Our target is a mitochondrial transcription termination factor family protein from Fagaceae, possibly just one domain of it. The site is a largely helical surface, with hydrophobic side chains bordered by polar loops.

Target sequence: METEVAPSLGKGGEFQPHLEIAKDGIQAIFGMRGMNKSTWERKVSAYKRWGLSEEEILVAFGRSPHCITASEDKIMRVMGFFINKMGLEPSLIVKCPGLLTYSLEKRLIPRASVIQVLQSEGLVKKDFYLPTVFGCAEELFLKKFVMPYEKEASELLQLYKRKLNFPE

Starting minibinder, 85 residues: SPEEDRRQLLEILRKVIREGRKKGLSKESILRIVKLVYETALLVLIGGETDEEAIPIAERDKKNPKLYRALEKAYKKAVKEVLSN

Predicted starting complex, target first:
Amino acid sequence: METEVAPSLGKGGEFQPHLEIAKDGIQAIFGMRGMNKSTWERKVSAYKRWGLSEEEILVAFGRSPHCITASEDKIMRVMGFFINKMGLEPSLIVKCPGLLTYSLEKRLIPRASVIQVLQSEGLVKKDFYLPTVFGCAEELFLKKFVMPYEKEASELLQLYKRKLNFPE
Amino acid sequence: SPEEDRRQLLEILRKVIREGRKKGLSKESILRIVKLVYETALLVLIGGETDEEAIPIAERDKKNPKLYRALEKAYKKAVKEVLSN
């Protein structure tokens, strides 16, 4: 799947047939398991509740089918976390559709808690790259964001482990 | 069954190809749509979507090898049909 498809959304002719055909194919796949034909529409509505334009939603679907298959509950919880707890723009989140595939309790919340402390201490820039933080293996995350700060590392590790056990 | 899922996926992909050709899409564009629909099929039919972490698309062969191979056969046949015309 190419992430560079987004620039063509302004060309209604080529993009619109491309998207309409893809939508029909996806809806047919849902039908193989008896899923409601409105499943597409419910997914789109879930994202619209977070302020995304239809154009932004369609681009995200084209980048990764995970955006389509994530449950409505997962969409609402992950988007709510990033927007309400982390203060991120909705459009930034869907540009990184892999974020919707990660566990909120076991990956997003614990890692975000560490990053927020580092940002408050001036140790990580405020415009960090989301896929780097959330997408890497746990060993690498700890090596890059916990262990280098040896003076703070005990506190950071304790915070990380606490959030793994009691995400909030 | 895996064989029935293979047949149904192939028919869906063939419809994608027919509609893409009817609308004048390039072979490259049609292949991108075929791949997206195929990957959606892997996610929906084999599963792995949870409140935890999703299984990467590339690892679905470990979850259900028989079904994965059946769906892959349909995908490969659809790709050949796009490229042969």

The binder lays its first two helices against the target's Ile21, Ile26, Ile29 and Met32, while the following loop reaches toward the target's Ser71 and Ser103. Every structure and outcome here is a computer prediction, with nothing measured. Each variant makes replacements in the template, meaning the best binder so far.

## Variant 1

The way I see it, p.Ser29Leu with p.Glu52Gln and p.Leu67Asp is a non-event for predicted binding. The new leucine in helix 2 settles against the target's His18, while the loop glutamine loses hydrogen bonds to the target's Lys74 and Ser103. These may offset each other. Binder position 67, in helix 4, stays peripheral.

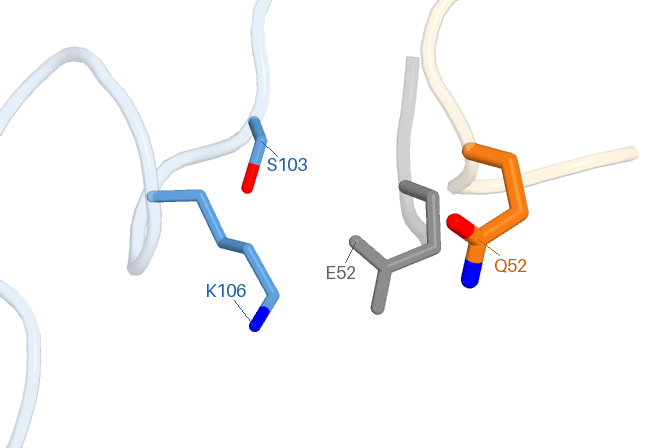
Here is p.Glu52Gln near the target's Ser103 and Lys106, with the old side chain gray, the new one orange and target residues blue. Each close-up shows one of several predicted models, with close polar atoms joined by dashes; a bond that most other predictions lack is treated as absent in the text.

## Variant 2

Predicted binding, given p.Leu36Glu and p.Leu45Tyr, drops sharply. Both sit in helix 2. The glutamate loses leucine's contact with the target's Pro65, and the tyrosine keeps the target's Arg33 but leaves Met32. I suspect the lost hydrophobic packing, though we cannot divide the blame.

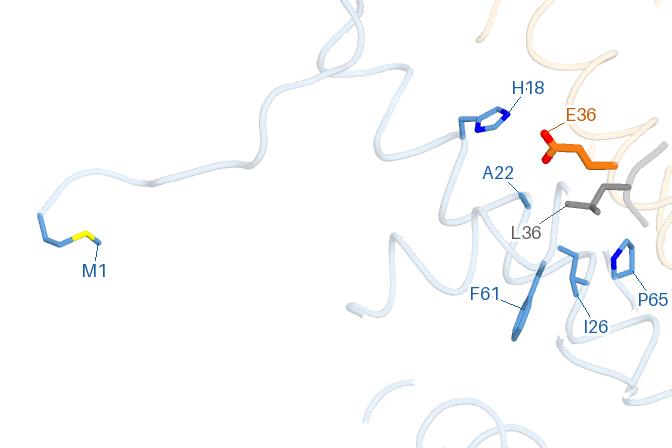
We see p.Leu36Glu with the target's Ala22, Ile26, Phe61 and Pro65.

## Variant 3

The p.Asp5Leu, p.Ile12Tyr and p.Glu49Gln variant will presumably show weaker modelled binding than the template. In helix 1, leucine cannot keep the salt bridge to the target's Arg33, and tyrosine loses the target's Ile29. In the loop, glutamine gives up the target's Thr69, Ala70 and Ser71. Any of these could matter.

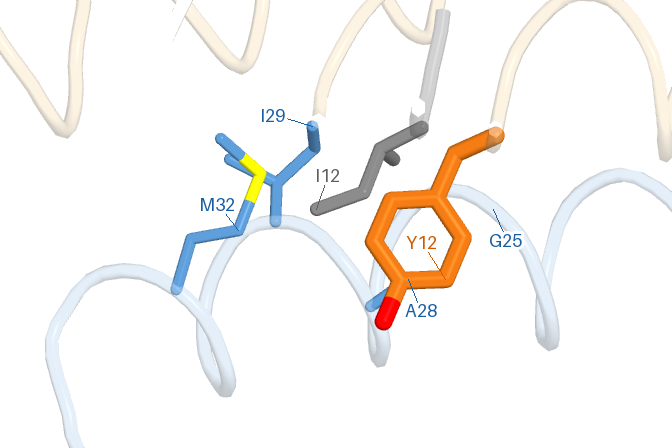
This is p.Ile12Tyr beside the target's Gly25, Ala28, Ile29 and Met32.

## Variant 4

I read p.Glu39Tyr with p.Leu45Gln as a large loss for predicted binding. Yet in helix 2, the tyrosine still meets the target's Pro65, and the glutamine keeps the target's Met32 and Arg33, adding a backbone hydrogen bond to the latter. The contacts don't explain this result, though a polar amide may sit poorly against methionine.

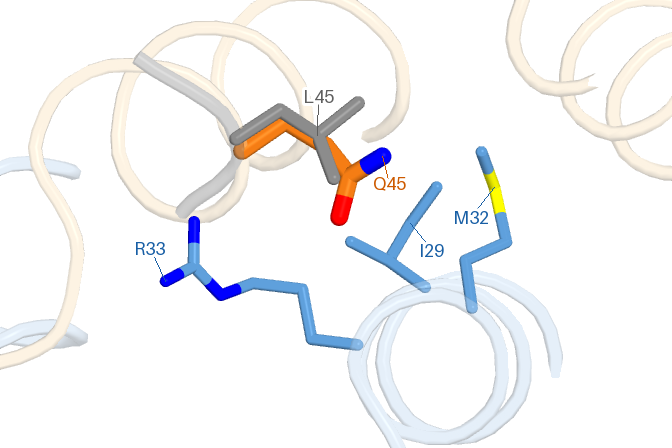
Here p.Leu45Gln appears with the target's Ile29, Met32 and Arg33.

## Variant 5

Computed binding, given p.Val16Ile, p.Glu19Arg and p.Leu45Phe, stays level. Both helix 1 replacements remain on the target's Ile21, and the arginine adds a salt bridge to the target's Asp24. Phenylalanine keeps the target's Met32 and Arg33 and reaches Ile29, so a ring seems tolerable here. Extra contacts need not bring a gain.

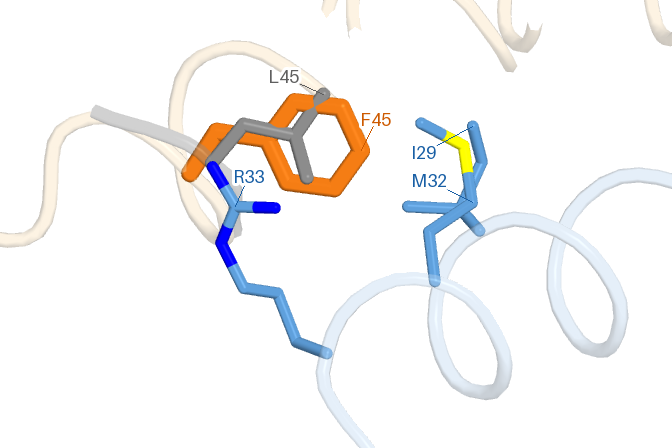
The target's Ile29, Met32 and Arg33 accompany p.Leu45Phe.

## Variant 6

The p.Asp5Lys, p.Glu19Lys and p.Thr40Ala variant is expected to bind on par with the template. Binder Lys5 trades the bridge to the target's Arg33 for a hydrogen bond to its Met32 backbone, while binder Lys19 pairs with the target's Asp24. In helix 2, the small alanine touches the target's Phe61 instead of Ile26. The Arg33 bridge looks dispensable, at least in this combination.

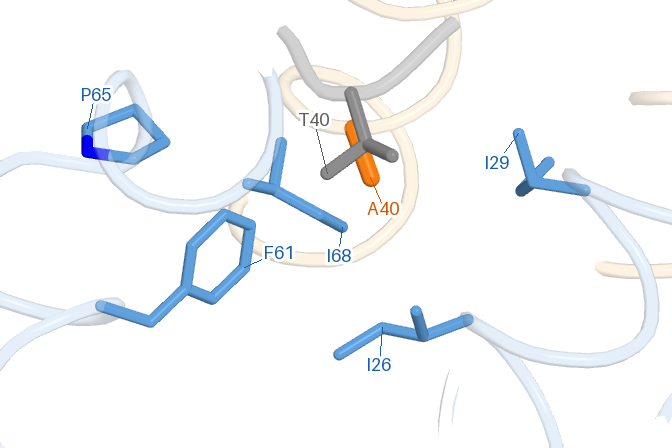
We see p.Thr40Ala with the target's Ile26, Ile29, Phe61, Pro65 and Ile68.

## Variant 7

To my eye, p.Leu9Phe with p.Glu52Tyr and p.Ile57Leu makes little difference to predicted binding. Phenylalanine in helix 1 makes firmer contact with the target's Met32, while leucine in helix 3 eases away from the target's His66. The loop tyrosine drops the hydrogen bonds to the target's Lys74 and Ser103, again without an evident net cost.

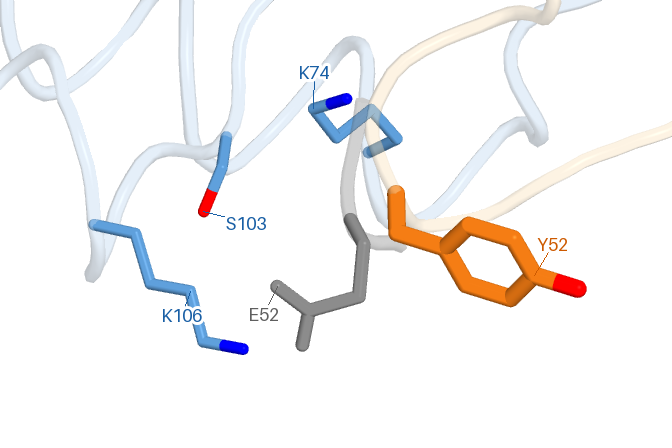
This is p.Glu52Tyr near the target's Lys74, Ser103 and Lys106.

## Variant 8

Modelled binding, given p.Asp5Phe, p.Glu39Asn and p.Leu67Ile, drops. Phenylalanine stays on the target's Met32 but forfeits the Arg33 salt bridge, and the shorter asparagine no longer reaches the target's Pro65. Binder position 67 had little contact to lose, so I suspect the other two.

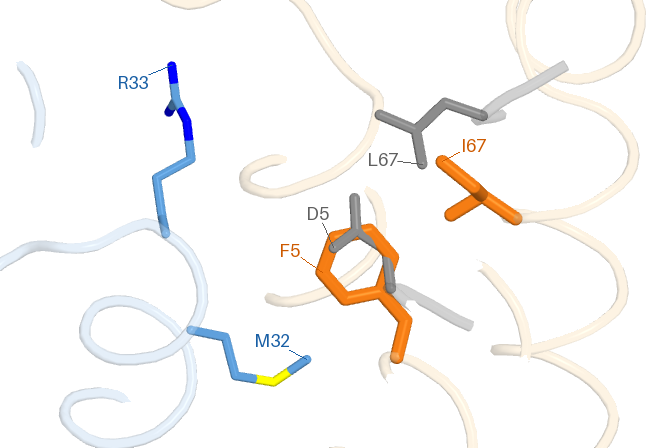
Here p.Asp5Phe and p.Leu67Ile appear with the target's Met32 and Arg33.

## Variant 9

The p.Asp5Gln, p.Glu39Asp and p.Glu53Gln variant is predicted to bind more weakly than the template. The neutral glutamines lose salt bridges to the target's Arg33 and Arg107, and the one in the loop also leaves the target's Tyr102 and Ser103. Aspartate preserves charge but misses the target's Pro65, suggesting that length helps at binder position 39. So far, our template is still the starting design.

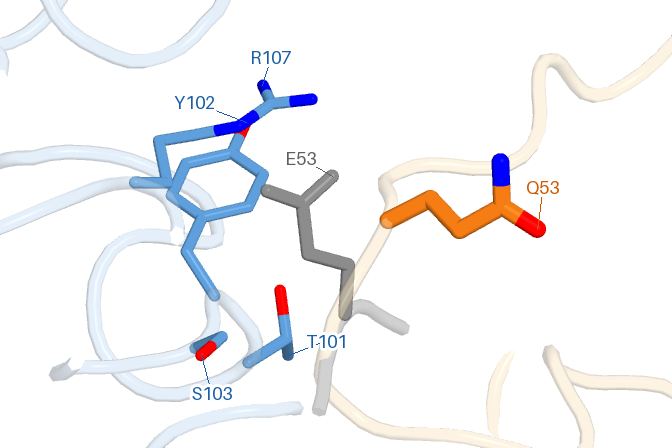
We see p.Glu53Gln with the target's Thr101, Tyr102, Ser103 and Arg107.

## Variant 10

As I see it, p.Leu36Gln with p.Leu45Val is a loss for computed binding. Glutamine shifts from the target's Pro65 to Gly62, while valine keeps the target's Met32 and Arg33. A polar side chain at binder position 36 may again fit poorly, although the smaller valine could also contribute.

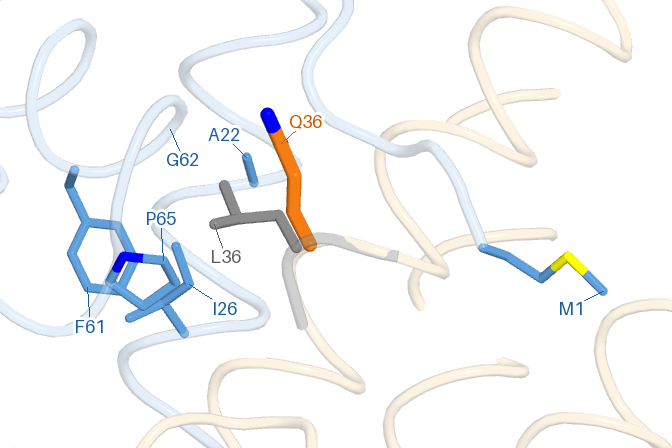
This is p.Leu36Gln with the target's Ile26, Phe61, Gly62 and Pro65.

## Variant 11

Predicted binding, given p.Thr40Val and p.Ala54Pro, rises. Valine swaps threonine's hydroxyl for a methyl and meets the target's Ile29 as well as Ile26, plausibly a better match for that greasy patch. Proline gives up a backbone hydrogen bond to the target's Thr101 but rests on both Thr101 and His66, and may stiffen the loop. We carry both replacements forward as the new template.

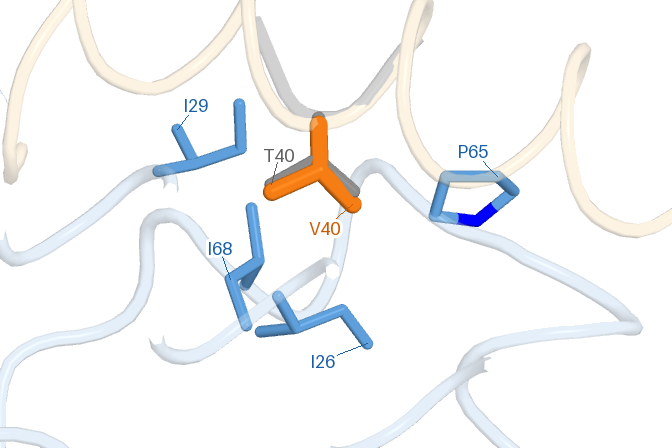
The target's Ile26, Ile29, Pro65 and Ile68 accompany p.Thr40Val.

## Variant 12

The p.Val40Phe, p.Glu49Ala and p.Glu53Tyr variant will presumably show far weaker modelled binding than the template. Phenylalanine leaves the target's Ile29 for Phe61 and Gly62, the binder shifts, and its Leu36 and Glu39 come off the target's Pro65. The ring may be too bulky. Meanwhile, the loop replacements remove salt bridges to the target's Lys43 and Arg107.

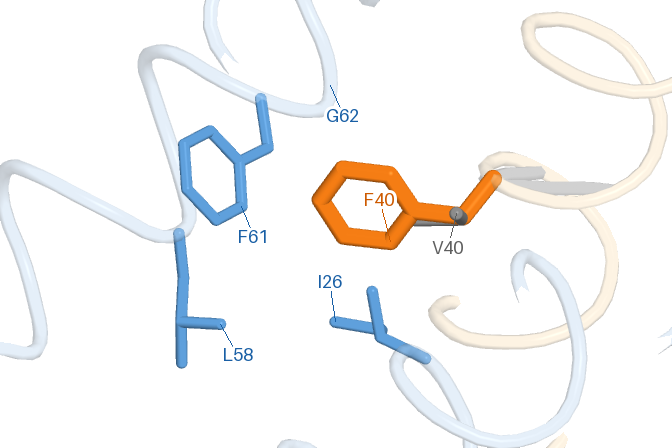
With the old binder laid onto the new pose, p.Val40Phe appears beside the target's Ile26, Leu58, Phe61 and Gly62.

## Variant 13

The way I see it, p.Val44Leu with p.Thr50Tyr and p.Glu52Asp is a gain for predicted binding. The longer leucine in helix 2 keeps the target's Ile29 and Phe30 and reaches Met35.

Where threonine offered only a backbone hydrogen bond to the target's Thr69, tyrosine spreads across the target's His66, Thr69, Ala70, Lys74 and Thr101. It also hydrogen-bonds to the target's His66 backbone and, through its own backbone, to Ser71. Aspartate restores hydrogen bonds to the target's Lys74 and Ser103, despite nearby Glu105 sharing its charge.

Tyrosine is a tempting explanation, but nothing isolates it. All three replacements enter the template.

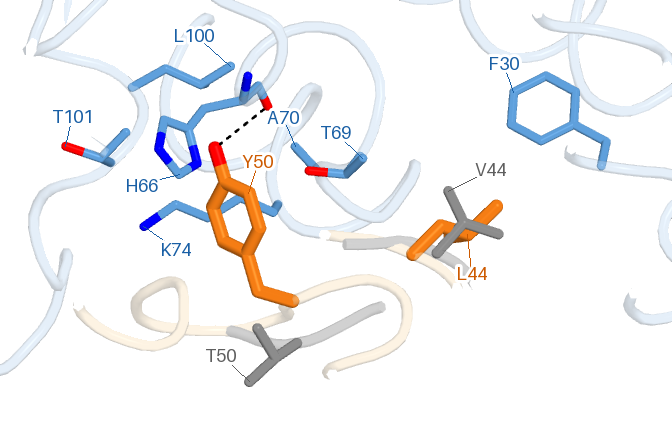
Here p.Thr50Tyr and p.Val44Leu appear with the target's Phe30, His66, Thr69, Ala70, Lys74 and Thr101.

## Variant 14

Computed binding, given p.Asp5Glu and p.Glu49Ser, drops sharply. The new glutamate preserves contact with the target's Met32 and Arg33. Serine, however, loses the target's Met35, Ser71 and the Lys43 salt bridge, and binder Tyr50 lets go of the target's His66. I infer that Glu49 helps seat the binder's loop.

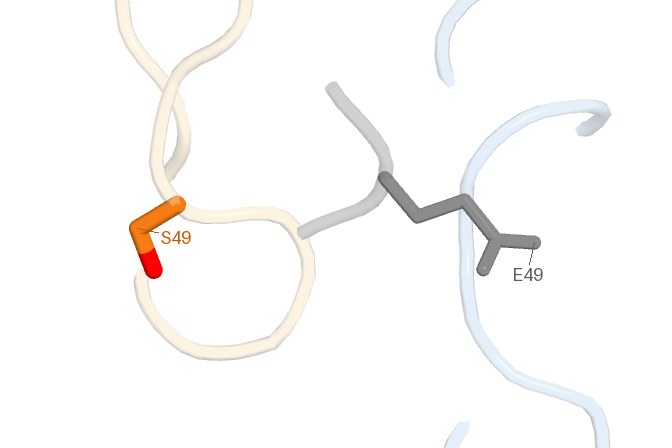
We see p.Glu49Ser with the old binder laid onto the new pose, and no target residue close enough to draw.

## Variant 15

The p.Ile33Thr and p.Glu49Gly variant is expected to bind more weakly than the template. Threonine in helix 2 stays on the target's Ile21 and Ala22 and hydrogen-bonds to its His18 backbone, but offers less hydrophobic surface. Glycine has no side chain to hold the target's Lys43, Met35 or Ser71. Either could contribute.

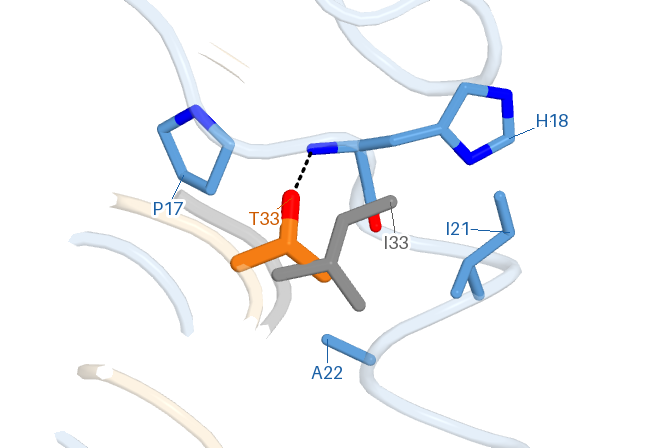
This is p.Ile33Thr beside the target's Pro17, His18, Ile21 and Ala22.

## What the target asks for

The best design is variant 13, carrying p.Thr40Val, p.Val44Leu, p.Thr50Tyr, p.Glu52Asp and p.Ala54Pro. Its modelled interface is confident, and it is predicted to bind far better than the start.

Final sequence: SPEEDRRQLLEILRKVIREGRKKGLSKESILRIVKLVYEVALLLLIGGEYDDEPIPIAERDKKNPKLYRALEKAYKKAVKEVLSN

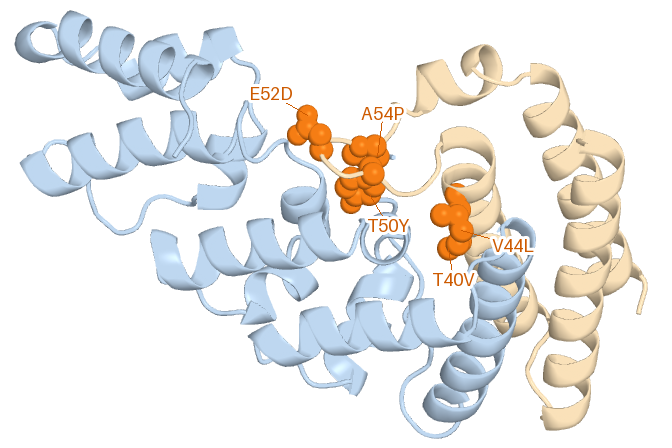
The whole final complex shows the target pale blue, the binder pale orange, and side chains that differ from the start as orange spheres.

Remember that replacements always came in groups, so each preference is an inference. The predictions favor a hydrophobic binder face, with Ile12, Ile33, Leu36, Val37, Leu43 and Leu45 covering the target's helices. They favor compact valine at binder position 40, against the target's Ile26, and leucine at 44, reaching the target's Phe30 and Met35.

In the binder's loop, they favor Tyr50 and Pro54 against the target's His66 and Thr101, with Asp52 and Glu53 near the target's Ser103. Above all, they favor keeping binder Glu49 opposite the target's Lys43, since every variant replacing it fares worse. Binder positions 19 and 52 look more forgiving.

On the binder, the predictions argue against polar side chains at 36 or 45, a bulky ring at 40, shortening Glu39, and removing the charge at 49 or 53.